The target was thiamine diphosphokinase from Peptoniphilus, the enzyme that converts thiamine into the cofactor thiamine diphosphate. The site spanned helices, strands and loops, with hydrophobic side chains scattered among lysines and acidic residues.

Target sequence: MKASIVAAGNPIDKDILLKYCKDSFVVCADYGIKNFINLEILPDLIIGDLDSSDEECKKFIEDKKIKLIKLNTRKDFTDSESALSYLIENKYDEITLLSVTGSRLDHTLSNIFLLEKYFDKAKIKIVDNNNEIYYIEEGEYIFSKDNYKYLSIISISDKILLSSQGLSYEVKNSTINRAASLGVSNEIIDEKAKIILHKGKALIIKSKD

The starting design was a 66-residue minibinder: QNYSDLSSSEKRKLRAFASYKVDMLAEMLDGMREGNESGSADYSPEEIEMVNEILDYYAEMYRALR

Backbone model:
Amino acid sequence: MKASIVAAGNPIDKDILLKYCKDSFVVCADYGIKNFINLEILPDLIIGDLDSSDEECKKFIEDKKIKLIKLNTRKDFTDSESALSYLIENKYDEITLLSVTGSRLDHTLSNIFLLEKYFDKAKIKIVDNNNEIYYIEEGEYIFSKDNYKYLSIISISDKILLSSQGLSYEVKNSTINRAASLGVSNEIIDEKAKIILHKGKALIIKSKD
Amino acid sequence: QNYSDLSSSEKRKLRAFASYKVDMLAEMLDGMREGNESGSADYSPEEIEMVNEILDYYAEMYRALR
């Protein structure tokens, strides 16, 4: 089952919002409702505390009769993590995080690391207006080019050992250190890029200008 | 809801979106009811009503955008 979480980061483009919400259960986290106010679509569920919302958001929710679930919010969970945990508990195994980047870097980094935290629980990615972000461990992965230009490989572990295909600069059984920039902004030249992560943990970021 | 500000292209996209949502939510409702009947799930009447109200919203949108 597919789900999407829409949070309060940078506003998401309408076409991207429609693309990911059409065949998924849509959870709006807290102030993420601002992404919907000027659109004809509604979230399927709101998770969070309306007390922190402005009056325009509260009026929209009331006028549209959007259902709100106030979860047993753990103090150590953000609204985005609370929504993610709820969806995983409800057997959603393919989850897209929208509008979780670009406001505050501490929130952005925290949201990116949710991909690692829940790696074994669901297939999770972050999508914003310029990026599609994944976390990977050892294995083989295929990434479609789509409308992206670059693929970046960023080590989370101290080192990674990888092979790659379908990129302008390909590697075979090559080490990338965490601080190295070698894997950043590699151009996607085929319809699909293949990454074999032989050892370690990495972020994969498809991006465009 | 007033759709008069949308272009013809925007109306077609939104109508297709509504169709996808109706189909997905209808399948979800069927699964929820089957789970309750089999005892594999325990969805409340309120949870089922929530999904059904959202389905009705998109069904009305679909009809309005023909």

Its first helix lay against target D15, L18 and the stretch from C21 to F25, while its second met target E40, L42, D44 and K67. All structures and binding outcomes here were estimated by computation, and none was measured. Each round mutated the incumbent, the best design so far, and was judged against it.

The first round, M28L, gave a predicted loss. Binder M28, in the first helix, had rested against target F25, and the leucine variant could not be placed reliably. Leucine is also hydrophobic, but its shorter, branched side chain may have lacked the necessary reach.

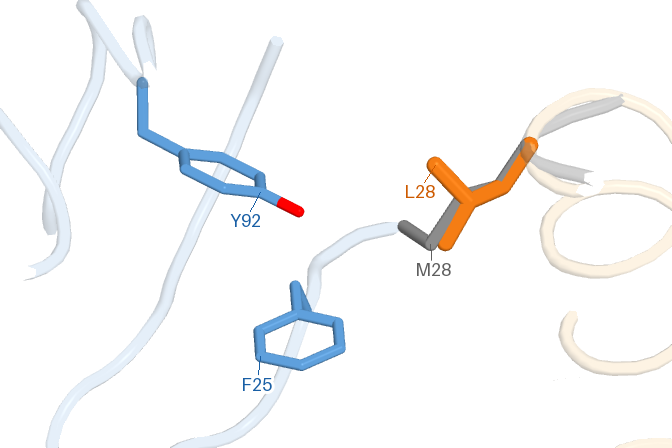
M28L overlaid on the earlier pose near target F25 and Y92, with the old side chain gray, the new one orange and target residues blue. Each close-up shows one of several predicted models, with close polar atoms joined by dashes; the description keeps to bonds found in a majority of the models.

With M24F/E27M, predicted affinity stayed about level. In the first helix, binder M24 had touched target S24, and phenylalanine also reached target D23 and F25. Binder position 27 made no lasting contact in either form. The contacts did not explain why broader packing brought no benefit, and the starting design remained the incumbent.

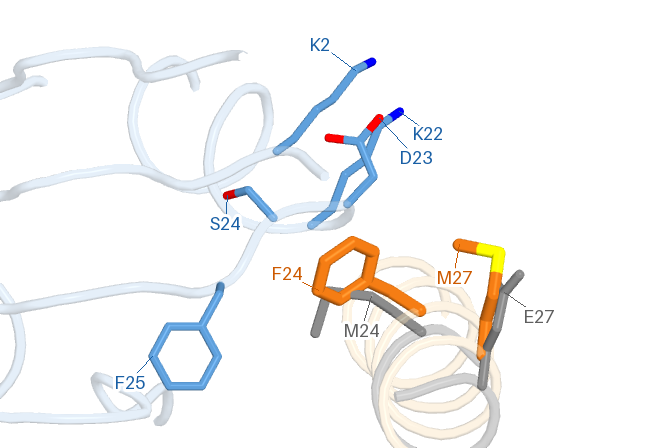
M24F/E27M with target K2, K22, D23, S24 and F25.

N2D/E53A was computed to be unfavorable. Binder N2, in the opening loop, had no regular partner, and E53, in the second helix, only grazed target K67. Such sparse contacts did little to explain why the variant lacked a dependable pose.

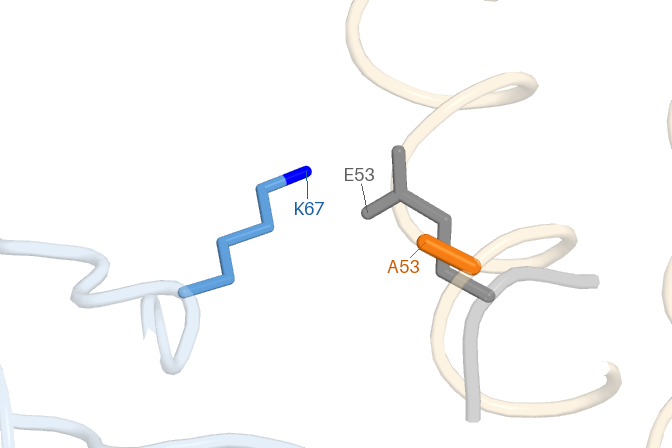
E53A beside target K67.

Predicted affinity fell with M50Q/Y58W. In the second helix, binder M50 had leaned on target K67, and Y58 had hydrogen-bonded to the backbone of target L42. No clear binding arrangement emerged afterward. Glutamine is more polar than methionine, and tryptophan is bulkier than tyrosine and lacks its hydroxyl, so either could have been responsible.

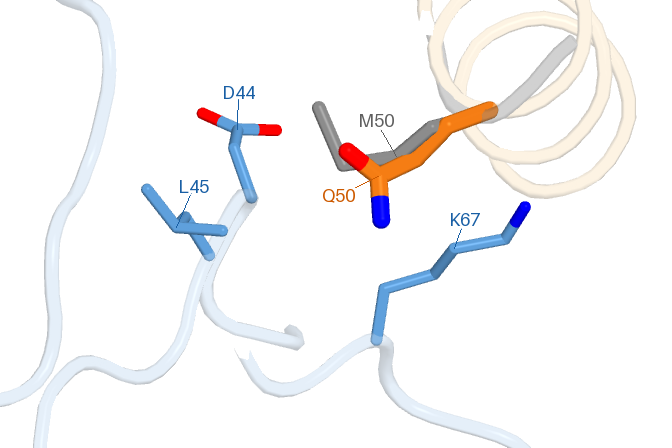
M50Q overlaid on the earlier pose, with target D44, L45 and K67.

Y20E brought a predicted gain and became the incumbent. The first-helix tyrosine had packed against target K22; glutamate kept that contact and added a salt bridge to the same lysine. This attraction apparently outweighed the like charge of nearby target D23. Elsewhere, binder L6 came to rest against target E40.

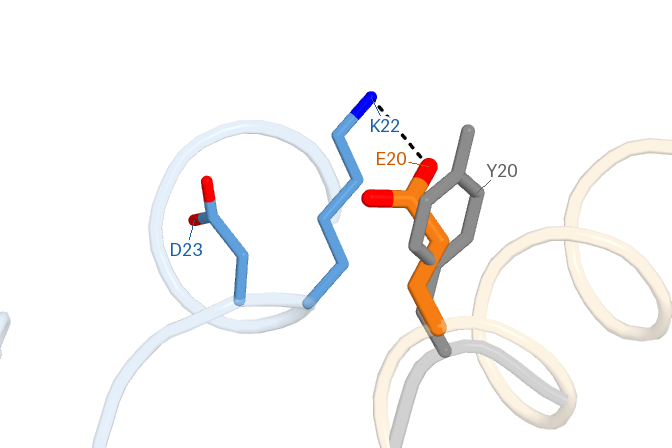
Y20E with target K22 and D23.

For Q1F/M24S, predicted affinity was much lower. Binder Q1, at the chain's tip, had only brushed target K64, while binder M24 had packed against target S24. The variant had no trustworthy pose. A small polar serine may have removed useful packing, though its effect could not be separated from that of Q1F.

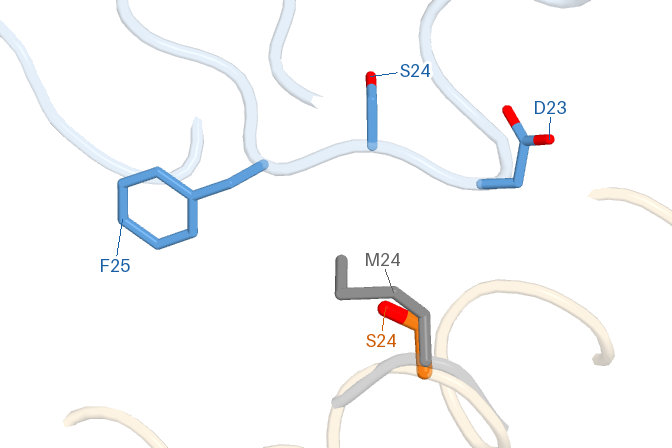
M24S overlaid on the earlier pose, with target D23, S24 and F25.

L6I/I54W produced a large predicted loss. Binder L6, in the loop, had contacted target E40, and I54, in the second helix, had sat against target D44. The new complex could not be modelled with confidence. Tryptophan was plausibly too large for the space, but the loop mutation may also have mattered.

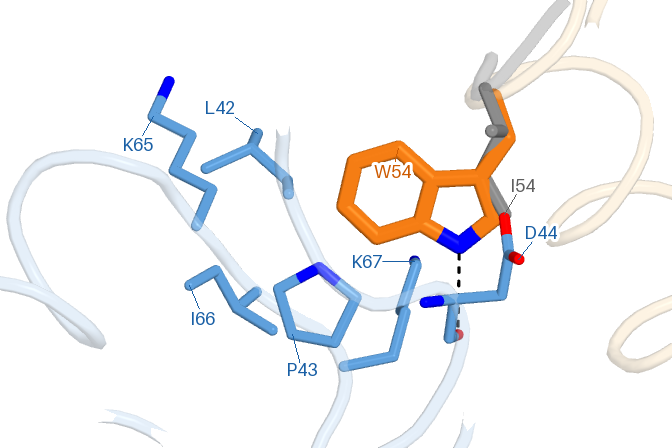
I54W among target L42, P43, D44, K65, I66 and K67.

Predicted affinity fell sharply with L14R/Y58R. Binder L14, in the first helix, had packed against target E40, while Y58 had touched target I41 and bonded to the L42 backbone. Arginine might seem a natural partner for an acidic neighborhood, yet no reliable pose resulted, perhaps because charged groups are costly to bury.

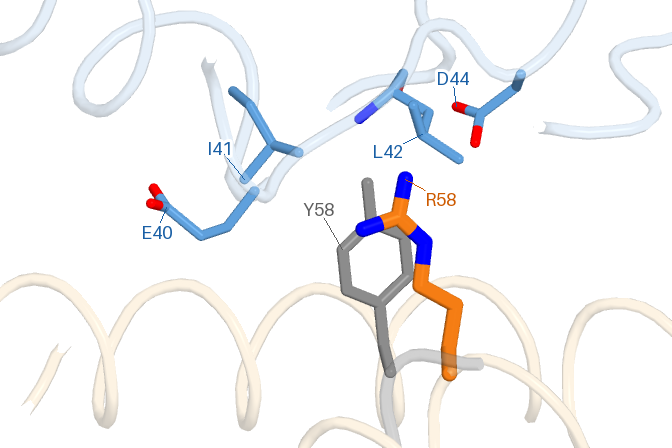
Y58R from the double mutant, overlaid on the earlier pose with target E40, I41, L42 and D44.

Y58R alone was computed to be unfavorable, though less so than the pair. Its placement was again uncertain, suggesting that arginine could not replace the tyrosine's combination of ring packing and hydrogen bonding. The comparison also implied that L14R had added a cost of its own. The Y20E design remained the incumbent.

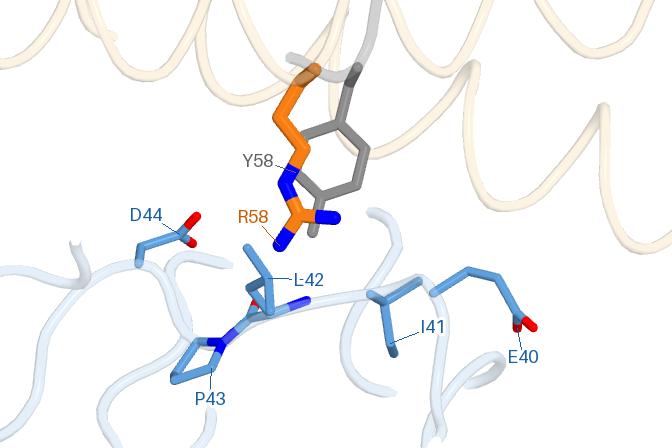
Y58R overlaid on the earlier pose, with target E40, I41, L42, P43 and D44.

With M24F/I54L, predicted affinity rose greatly, and both mutations were carried forward. Binder F24 spread across target M1, D23, S24 and F25, where methionine had reached only S24, and binder L54 kept the contact with target D44. The broad ring offered a tempting explanation, but M24F had made no clear difference alongside E27M, before Y20E was present. Leucine, which suits helices better than isoleucine, may have contributed, and neither mutation could be credited alone.

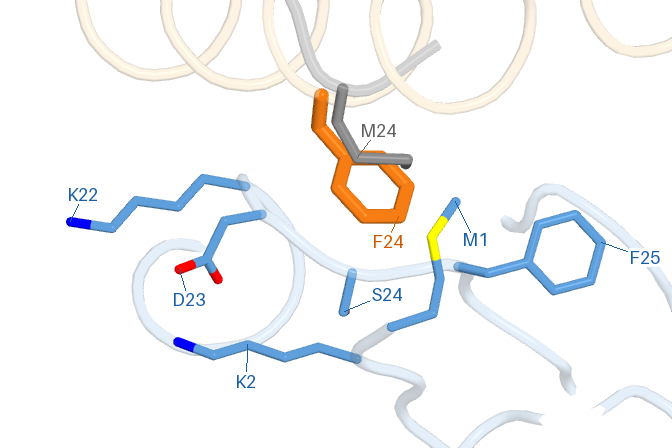
M24F with target M1, K2, K22, D23, S24 and F25.

L14F/F24M was computed to be strongly unfavorable. It removed the ring that had covered target M1 and D23 through F25, and enlarged the binder residue beside target E40. No convincing pose was found. This fitted a useful role for binder F24, although crowding at position 14 was also possible.

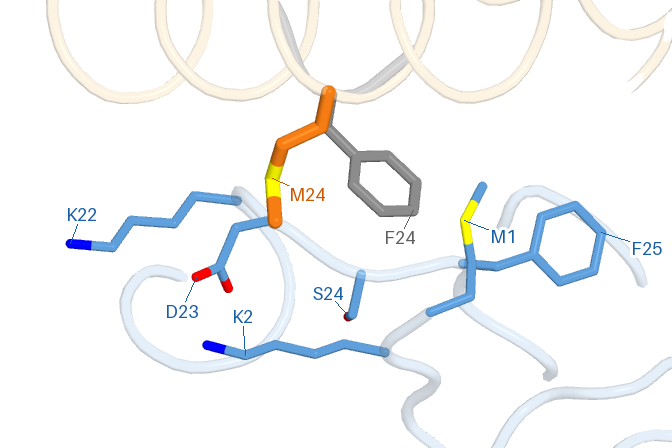
F24M overlaid on the earlier pose, with target M1, K2, K22, D23, S24 and F25.

M50A/V51L yielded a predicted gain, and both joined the incumbent. Binder M50 had by now lain against target F25 and K67, while V51 had no consistent contact. Afterward, both A50 and L51 met target I69, and binder L54 also reached target L42. Shifting bulk between neighbors may have seated the second helix better on these hydrophobic residues, though neither mutation was tried separately.

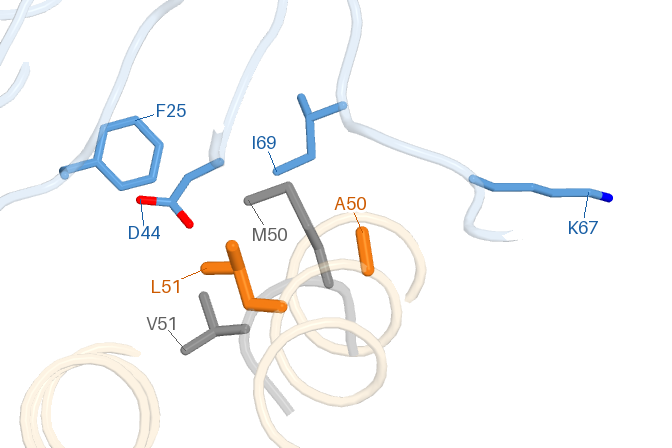
M50A/V51L with target F25, D44, K67 and I69.

Predicted affinity was far lower for L6R/F17L. Binder L6 had skimmed target N38; arginine bonded to that residue's backbone and touched target L39. In the first helix, binder L17 retained phenylalanine's partners, target L18, C21, K22 and I41. Binder E10, K13 and L14 even gained packing. However, binder Y3 lost target E40, E20 lost its salt bridge to target K22, and K21 lost its bond to the target C21 backbone. The new contacts apparently did not compensate, and leucine may have filled the patch less completely than a ring.

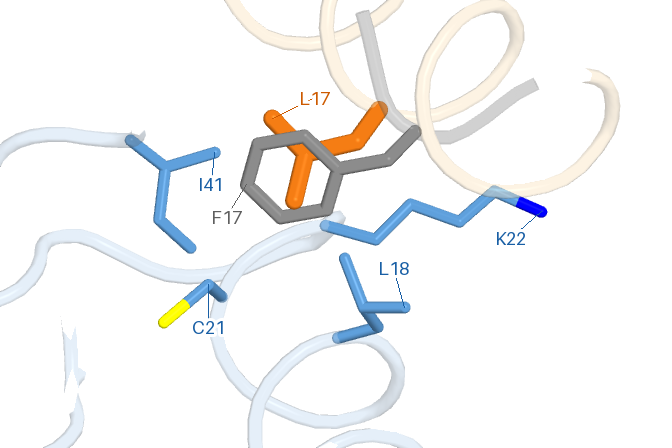
F17L with target L18, C21, K22 and I41.

Y3K/E53D left predicted affinity essentially unchanged, and the incumbent stayed. Binder position 3, in the loop, gave up its packing against target E40. Binder E53 had lightly touched target K65, I66 and K67, and the shorter aspartate brushed only I66. Both positions therefore seemed peripheral.

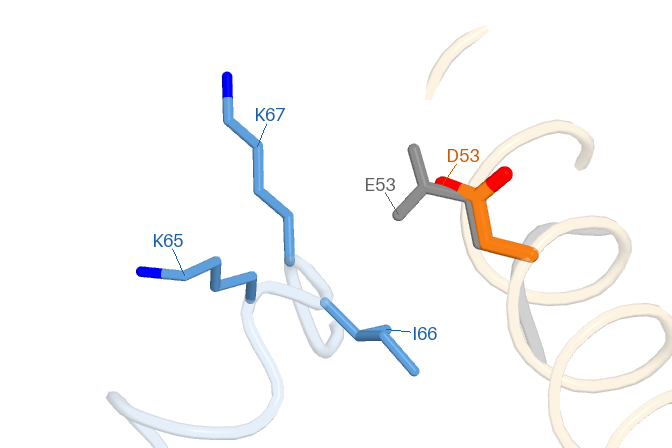
E53D with target K65, I66 and K67.

K21M caused a large predicted loss. Binder K21, in the first helix, had hydrogen-bonded to the backbones of target C21 and S24, formed a salt bridge with target D44, and made a main-chain bond with target K22. The variant could not be positioned with any certainty. Methionine has a similar shape but no charged amino group, which pointed to the lysine's tip as the important feature.

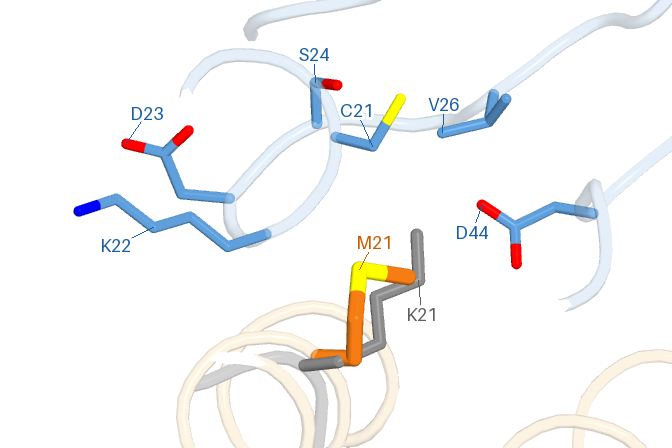
K21M overlaid on the earlier pose, with target C21, K22, D23, S24, V26 and D44.

After F17Q, predicted affinity fell steeply. The binder's phenylalanine had nestled among target L18, C21, K22 and I41, whereas the variant adopted a different pose, with glutamine against target E116. A polar amide presumably could not hold the largely hydrophobic patch.

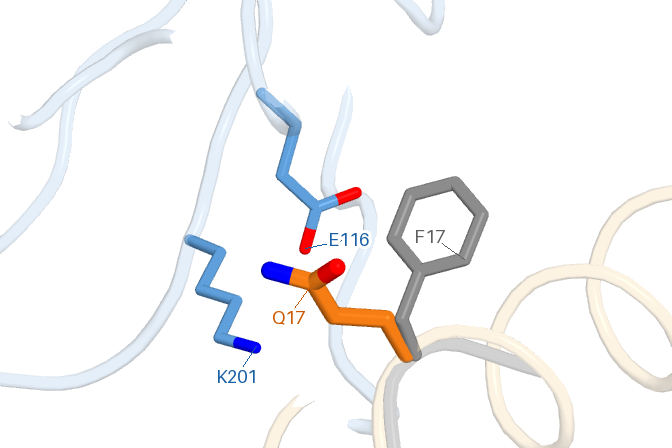
F17Q with target E116 and K201, the old binder overlaid on the new pose.

K21E/E47Q was computed to be highly unfavorable. It reversed the charge that had paired with target D44 and neutralized binder E47, which had touched target I69 from the second helix. No dependable pose remained. Repulsion and lost hydrogen bonds at binder position 21 were likely causes, consistent with K21M, although E47Q was never tested alone.

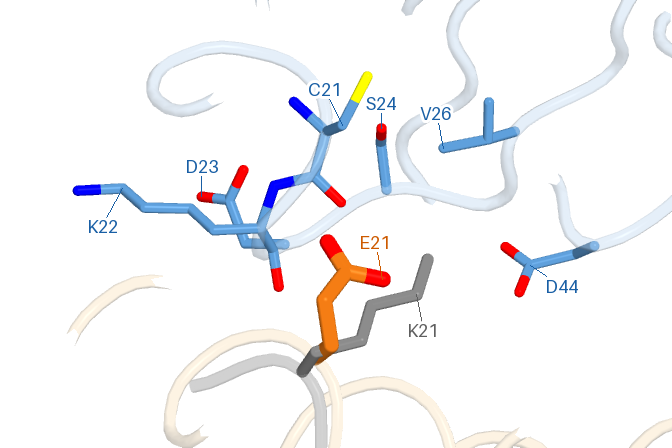
K21E overlaid on the earlier pose, with target C21, K22, D23, S24, V26 and D44.

The best design overall carried Y20E/M24F/M50A/V51L/I54L, with a confidently modelled interface and much higher predicted affinity than the start: QNYSDLSSSEKRKLRAFASEKVDFLAEMLDGMREGNESGSADYSPEEIEALNELLDYYAEMYRALR

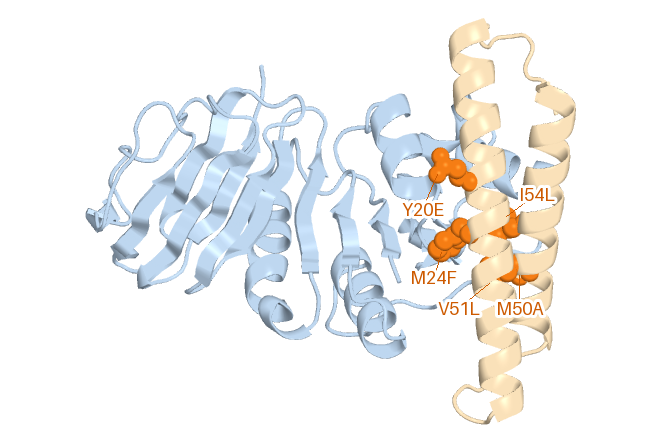
The whole final complex, with the target pale blue, the binder pale orange and side chains that differ from the start as orange spheres.

Against this target, the predictions favored a first helix with phenylalanine at binder position 17, covering the patch around target L18 and I41, and lysine at 21, engaging target D44 and the nearby backbone. They also preferred glutamate at 20, opposite target K22, and methionine over leucine at 28, beside target F25. Single mutations supported each of these choices, whereas the case for an aromatic ring at 24 rested on paired ones.

On the binder's second helix, they favored tyrosine at 58, bonded to the target L42 backbone. Paired mutations further supported leucine at 54 and a small residue at 50 beside leucine at 51, the latter two facing target I69. Binder positions 3 and 27 appeared more tolerant. The changes to avoid were removing or reversing the charge at 21 and replacing the rings at 17 or 58, along with, less certainly, serine at 24, tryptophan at 54, and arginine or phenylalanine at 14.